The target is a histidine phosphatase family protein from Acanthopleuribacteraceae.

Target sequence: MRFMMLLMMAMGIWVQAGEVTLVYLVRHAEKVDSSDDAGLTEAGQARADKLATFFSRIPLAGVYATEYKRTQLTAAPVAKVAGQSVTVIGAREAGSLVKAVHAAKGKALFVAGHSNTVPQLIEMLGGPEVHIDHADYDNLFLLMIHDDRAVLQNFRFTP

Starting binder sequence: EKKEKEESYAFPSDSGDFNLFVKKVTNLKTGESRLTILVLFFDVEKLNEKKIKEIAKAIQRALANPNFNEEAAKKLKEEIEKILKQ

A model of the two together, with the target as the first chain:
Amino acid sequence: MRFMMLLMMAMGIWVQAGEVTLVYLVRHAEKVDSSDDAGLTEAGQARADKLATFFSRIPLAGVYATEYKRTQLTAAPVAKVAGQSVTVIGAREAGSLVKAVHAAKGKALFVAGHSNTVPQLIEMLGGPEVHIDHADYDNLFLLMIHDDRAVLQNFRFTP
Amino acid sequence: EKKEKEESYAFPSDSGDFNLFVKKVTNLKTGESRLTILVLFFDVEKLNEKKIKEIAKAIQRALANPNFNEEAAKKLKEEIEKILKQ
Repeated sequence: MRFMMLLMMAMGIWVQAGEVTLVYLVRHAEKVDSSDDAGLTEAGQARADKLATFFSRIPLAGVYATEYKRTQLTAAPVAKVAGQSVTVIGAREAGSLVKAVHAAKGKALFVAGHSNTVPQLIEMLGGPEVHIDHADYDNLFLLMIHDDRAVLQNFRFTP
Repeated sequence: EKKEKEESYAFPSDSGDFNLFVKKVTNLKTGESRLTILVLFFDVEKLNEKKIKEIAKAIQRALANPNFNEEAAKKLKEEIEKILKQ
């Protein structure tokens, strides 16, 4: 209860004994249809724009999406405010994204993925098992990696 | 089936020196809440023992507030910014 909250606070303040890699992960925003080339709805575009506002003051060393248009459209406003281009790593190439995370040691990355690939990547990076319902676009995952340990926080990001 | 209500707030600092994350989970049957506050600092050179103690006190006051909400979270972010600038 409140004792657990105090422990989380202490961890947040005392974590300074080395470099922490931050991985921000979102599922792609709301899509117009089920096609492989689907763009975003008006609500999805508003979500992507609000993510960009949030990240406008956060240094990002890279912004990643998959080969699907919806992930790239979700990531593009964030990439623009971060002064980055969107780097495409295929949805089936999670190992390449793990390598990018390790190469970005001590820095922060943004990843737009899918309801199945985001949980997969979190687990591959040492995080816990998570599930994303197909209608849920409100998760903002933050995976904090230090050495071989990973701590996940999930925050609801409602535009 | 919904037994809990979750509210989350995310506040990047204006300086870029930290992010504040707040999650509040309320048990809908009892009305009891639990609060998670996470502050991620990106520049540890701006921290010292005195500032850490002041920030911890600010967070402890937030944890003790049964009516903690988004406005209170924004005020906590501003308080932490003020402490870091001292």

Every structure and change in binding described here is a prediction, with nothing measured.

The first swap, V39R in the binder's third strand, is predicted to leave binding about the same. The starting binder has no reliable placement on the target, and the new arginine only grazes target N154. The start remains the best design so far.

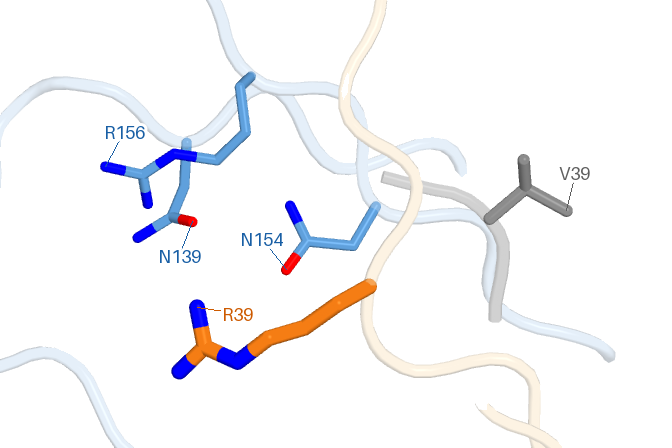
V39R near target N139, N154 and R156, with the old binder overlaid on the new pose, the old side chain gray, the new one orange and target residues blue. Throughout, dashed lines are the polar contacts of just the one model drawn; some don't hold up in repeat predictions, and the text doesn't count them.

P12L/V22H/I37M changes one residue in each of three strands and is expected to reduce affinity. The binder finds no clear position before or after, so contacts cannot explain the drop. The swaps are discarded.

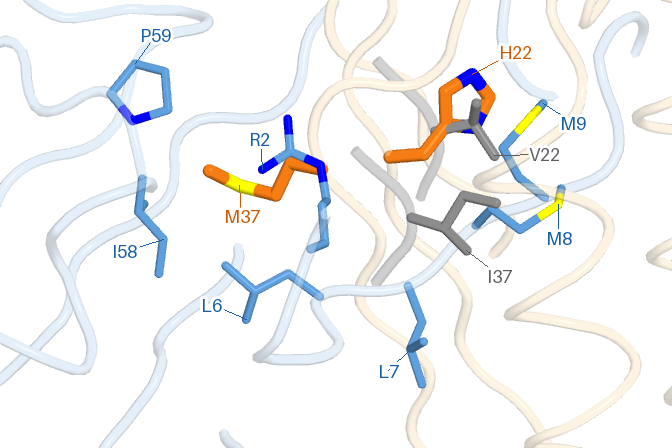
I37M and V22H near target R2, L6 to M9, I58 and P59, with the old binder overlaid on the new pose.

F21I/V44N/Q60V, spread over the second strand, a loop and the first helix, is predicted to diminish binding. With the placement still uncertain, no single swap can be blamed, and none is kept.

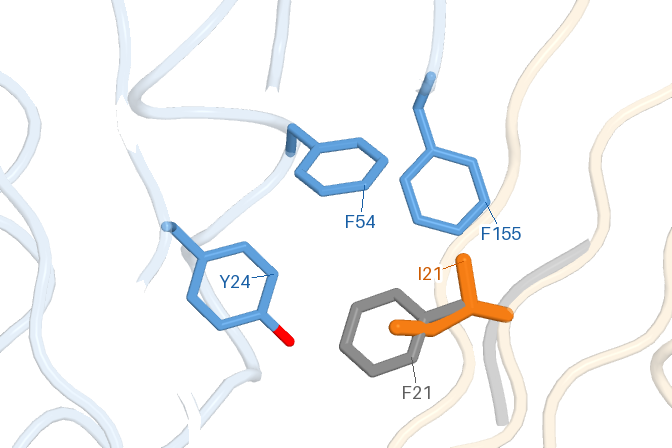
F21I near target Y24, F54 and F155, with the old binder overlaid on the new pose.

With T36K in the third strand, expected affinity hardly moves. Trading a small polar side chain for a long, positive one leaves the docking unresolved, so threonine stays.

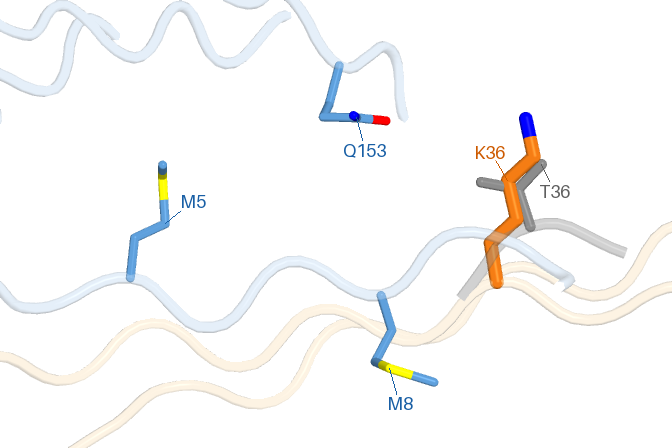
T36K with target M5, M8 and Q153.

N19S, in the second strand, is predicted to boost binding. The binder now takes up a defined position, although the serine only brushes target I58. A shorter side chain may let the strand settle against the target, but so light a contact does not establish the cause. This becomes the best design so far.

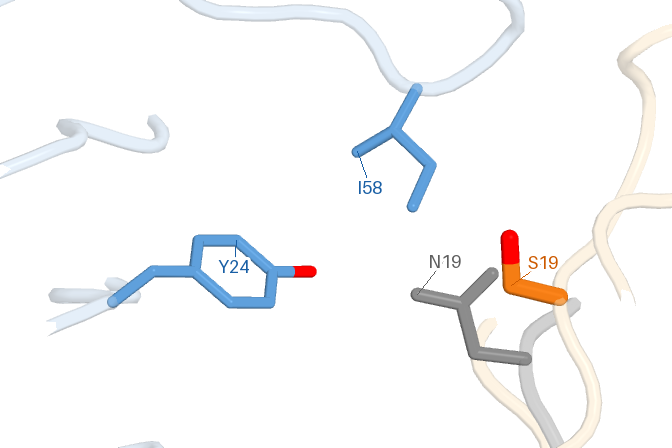
N19S with target Y24 and I58.

Further along that strand, K23R is expected to reduce affinity. The lysine hydrogen-bonds to the backbone of target N154 and lies against target F155, whereas with arginine the binder has no dependable placement. The charge is the same, so arginine's broader tip may be a poor fit. Lysine stays.

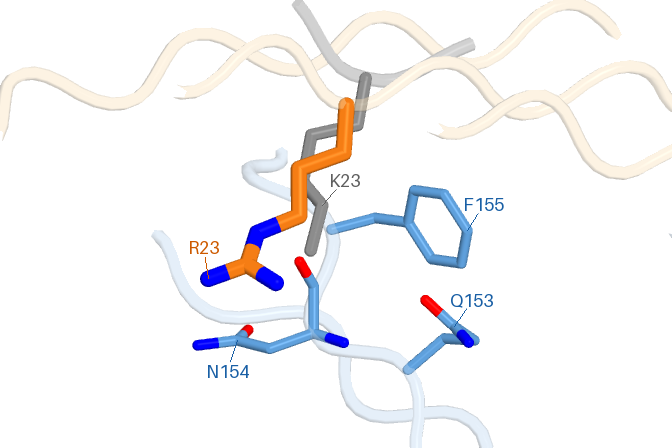
K23R with target Q153, N154 and F155.

Q60E, in the first helix, makes little difference to predicted binding. Glutamine rests against target I13, while glutamate makes no lasting contact, which suggests that this touch contributes little. The swap is not kept.

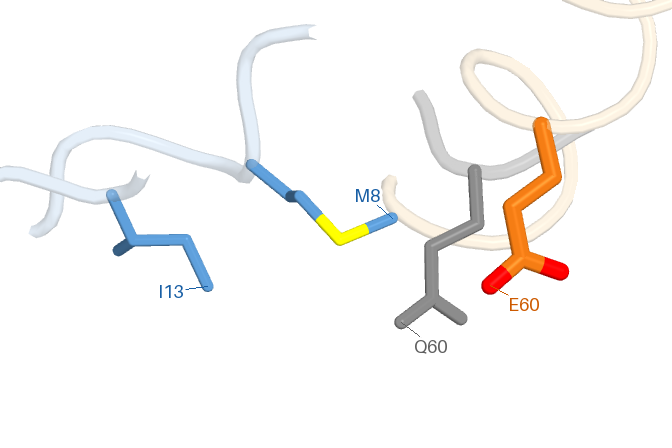
Q60E with target M8 and I13.

P12N/D14R/F42H alters the first strand and two loop positions, and is expected to enhance affinity. Like the proline, binder N12 sits against target F54, but it adds a hydrogen bond to that residue's backbone, which proline cannot donate. Position 14 keeps its backbone hydrogen bond to target R57 despite the reversed charge.

Binder H42 still meets target I58 and P59 but gives up target F3, which binder V44 picks up. Meanwhile, binder E6 loses contact with target R156. The new hydrogen bond may help, but the three swaps cannot be judged separately. All join N19S in the best design so far.

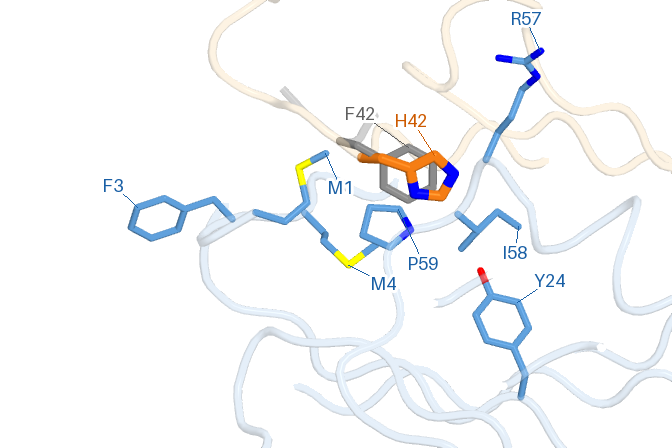
F42H with target residues including F3, M4, I58 and P59.

Next, F41E in the third strand is predicted to diminish binding. The phenylalanine only skims target F3, M4 and M5, yet glutamate leaves the binder without a clear position. A charge may be unwelcome beside these greasy residues, or the ring may support the binder's own fold. Phenylalanine is retained.

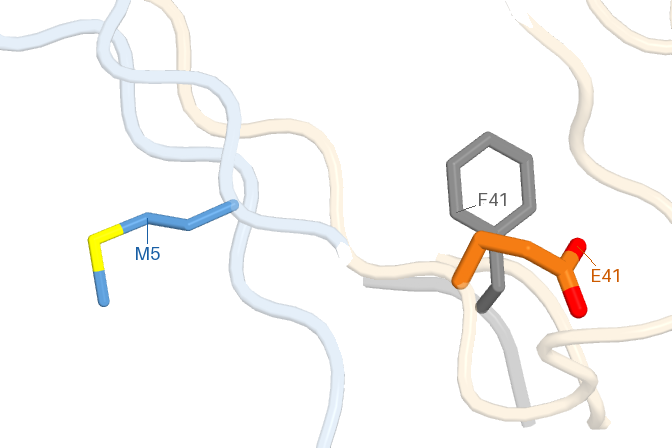
F41E with target M5.

Expected affinity falls with L35I/L40F/D43E, in the third strand and the following loop. Beforehand, binder L40 presses on target L142, while binder L35 and D43 just reach target A10 and M1, respectively. Afterward, the docking is uncertain. Crowding by the larger ring at position 40 is one possible cause, though it is not tested alone. All three are dropped.

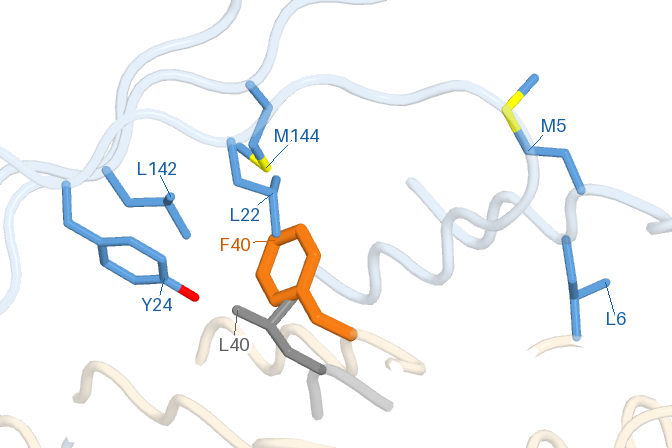
L40F with target residues including L22, Y24, L142 and M144.

E6D/V22L/K23R, across the first two strands, is predicted to diminish binding sharply. Binder E6 lightly touches target N154 and R156, and target F155 is grazed by binder V22 and contacted more fully by binder K23. After the swaps, no reliable placement remains. K23R was unfavorable alone and probably contributes again, though the other two may add to the loss. None is carried forward.

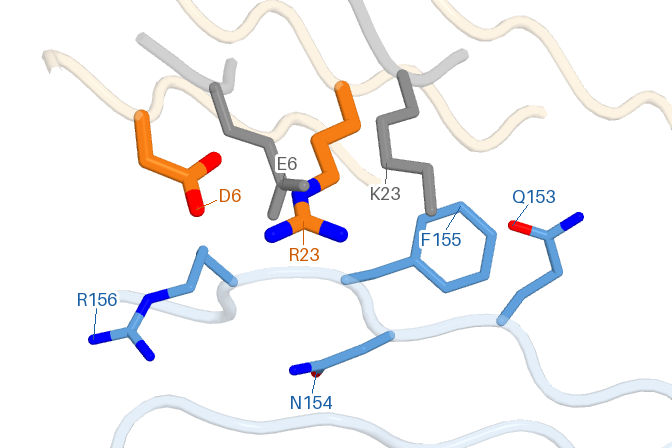
K23R and E6D with target Q153, N154, F155 and R156.

A10L, in the first strand, is expected to enhance affinity greatly. Alanine reaches only target F54, while leucine reaches target F54, F155 and F157. Its larger nonpolar side chain appears to fill the space among these aromatic rings.

Other contacts shift too: binder E6 regains target R156, binder F21 meets target Y24, and binder L40 meets target L22, although binder L38 loses target F155. A10L is carried into the best design so far.

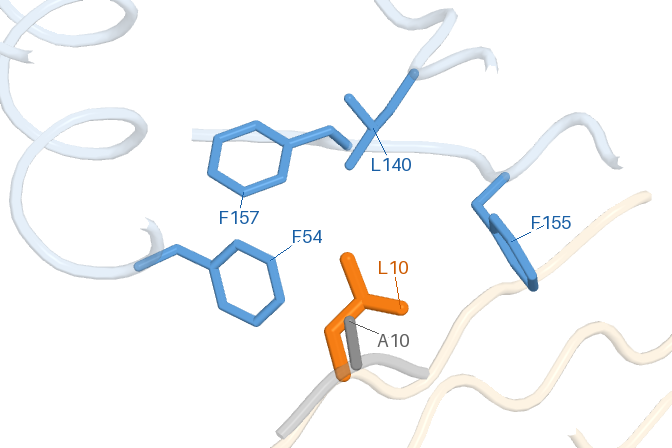
A10L with target F54, L140, F155 and F157.

Nearby, N12T leaves predicted binding essentially unchanged. Asparagine hydrogen-bonds to the backbone of target F54 and leans on target F54 and R57. Threonine trades these contacts for target I58, and binder V44 loses target M4. The hydrogen bond therefore seems replaceable here, but with no clear gain, asparagine stays.

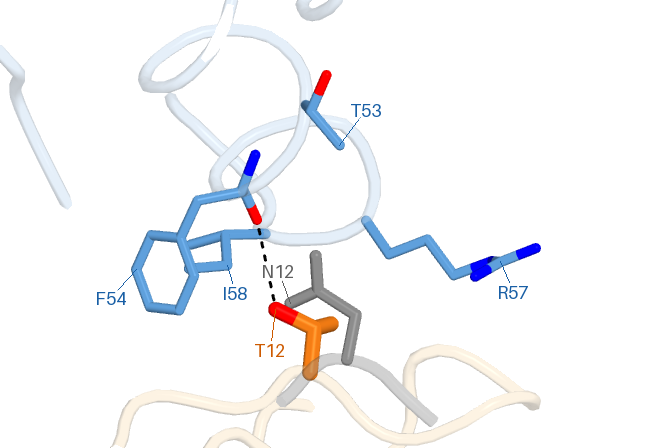
N12T with target T53, F54, R57 and I58.

In the first helix, I52W is expected to reduce affinity. Isoleucine has no consistent contact with the target, while tryptophan reaches target L6 and V15. However, binder L40 loses target L22, so the bulky ring may gain its contacts by nudging the strands out of place. The swap is set aside.

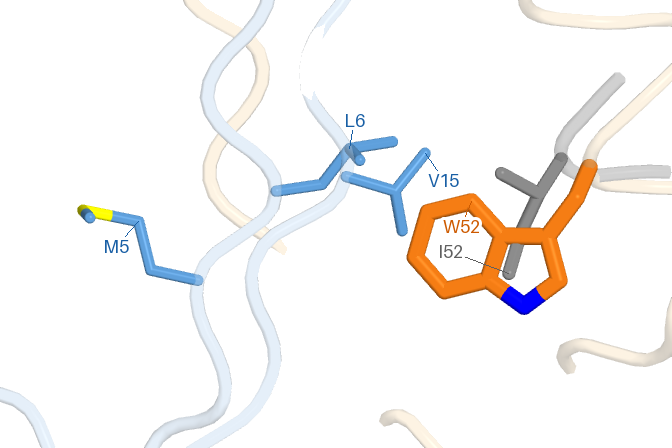
I52W with target M5, L6 and V15.

L10V, in the first strand, is predicted to diminish binding substantially. Valine keeps target F54 and F157 but falls short of target F155. Binder L40 also loses target L22, while binder Q60 gains target M8. Both alanine and valine miss F155 and fare much worse than leucine, suggesting that this position needs reach as well as hydrophobicity. Leucine stays.

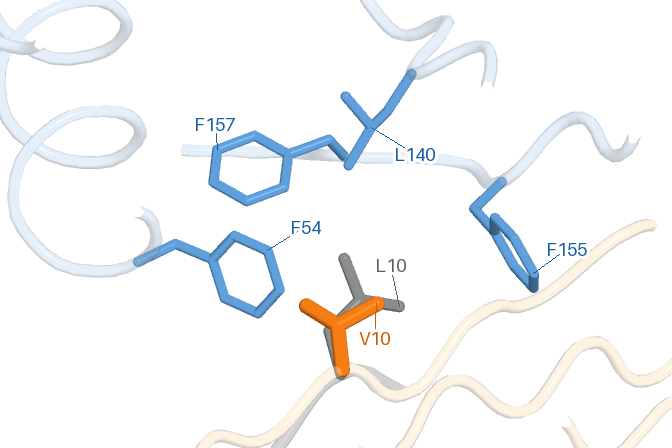
L10V with target F54, L140, F155 and F157.

N12P/L38M/H42W, in the first strand, the third strand and a loop, brings a large drop in expected affinity. Proline still touches target F54 and R57 but loses the hydrogen bond. Methionine keeps leucine's contacts with target L7 and M144 and adds target L142 and F155. Tryptophan keeps target I58 and P59 and adds target F3.

More contact evidently need not mean a better fit. Proline may strain the strand, or the new side chains may crowd the interface, but this design cannot separate those explanations. The swaps are rejected.

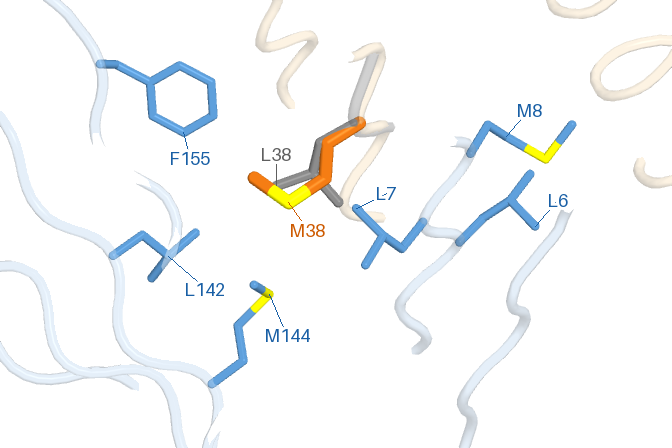
L38M with target residues including L7, L142, M144 and F155.

The best design overall carries A10L/P12N/D14R/N19S/F42H. It has a confidently modelled interface and is predicted to bind far better than the start.

Final binder sequence: EKKEKEESYLFNSRSGDFSLFVKKVTNLKTGESRLTILVLFHDVEKLNEKKIKEIAKAIQRALANPNFNEEAAKKLKEEIEKILKQ

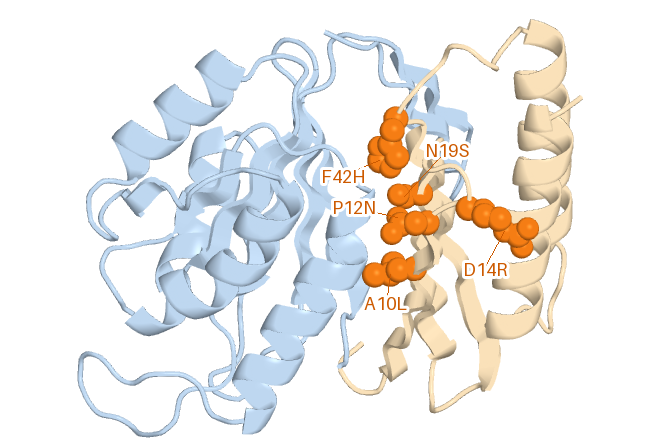
The whole final complex, with the target pale blue, the binder pale orange and side chains that differ from the start as orange spheres.

For this target, the predictions favor strands that present well-sized hydrophobic side chains to the surface around target F54, F155 and F157. The clearest preference is leucine at binder position 10, which reaches all three rings. Binder F21 adds an aromatic ring against target Y24, F54 and F155. Binder L38 covers target L7 and M144, and binder L40 covers target L22. In the adjoining loop, binder H42 meets target I58 and P59, and binder V44 meets target F3 and M4.

Polar contacts accompany this packing. Lysine is favored at binder position 23, where it hydrogen-bonds to target Q153 and the N154 backbone. Binder S8 bonds to the backbone of target R156, and the backbone of binder S13 and R14 bonds to target R57. On the binder, position 12 accepts asparagine or threonine, and position 19 favors the small serine over asparagine.

The predictions argue against shorter side chains at binder position 10, arginine at 23, glutamate at 41 and tryptophan at 52, as well as the combination N12P/L38M/H42W. They favor added bulk where it appears to fill a gap, as among the target's phenylalanines, over bulk that simply touches more residues.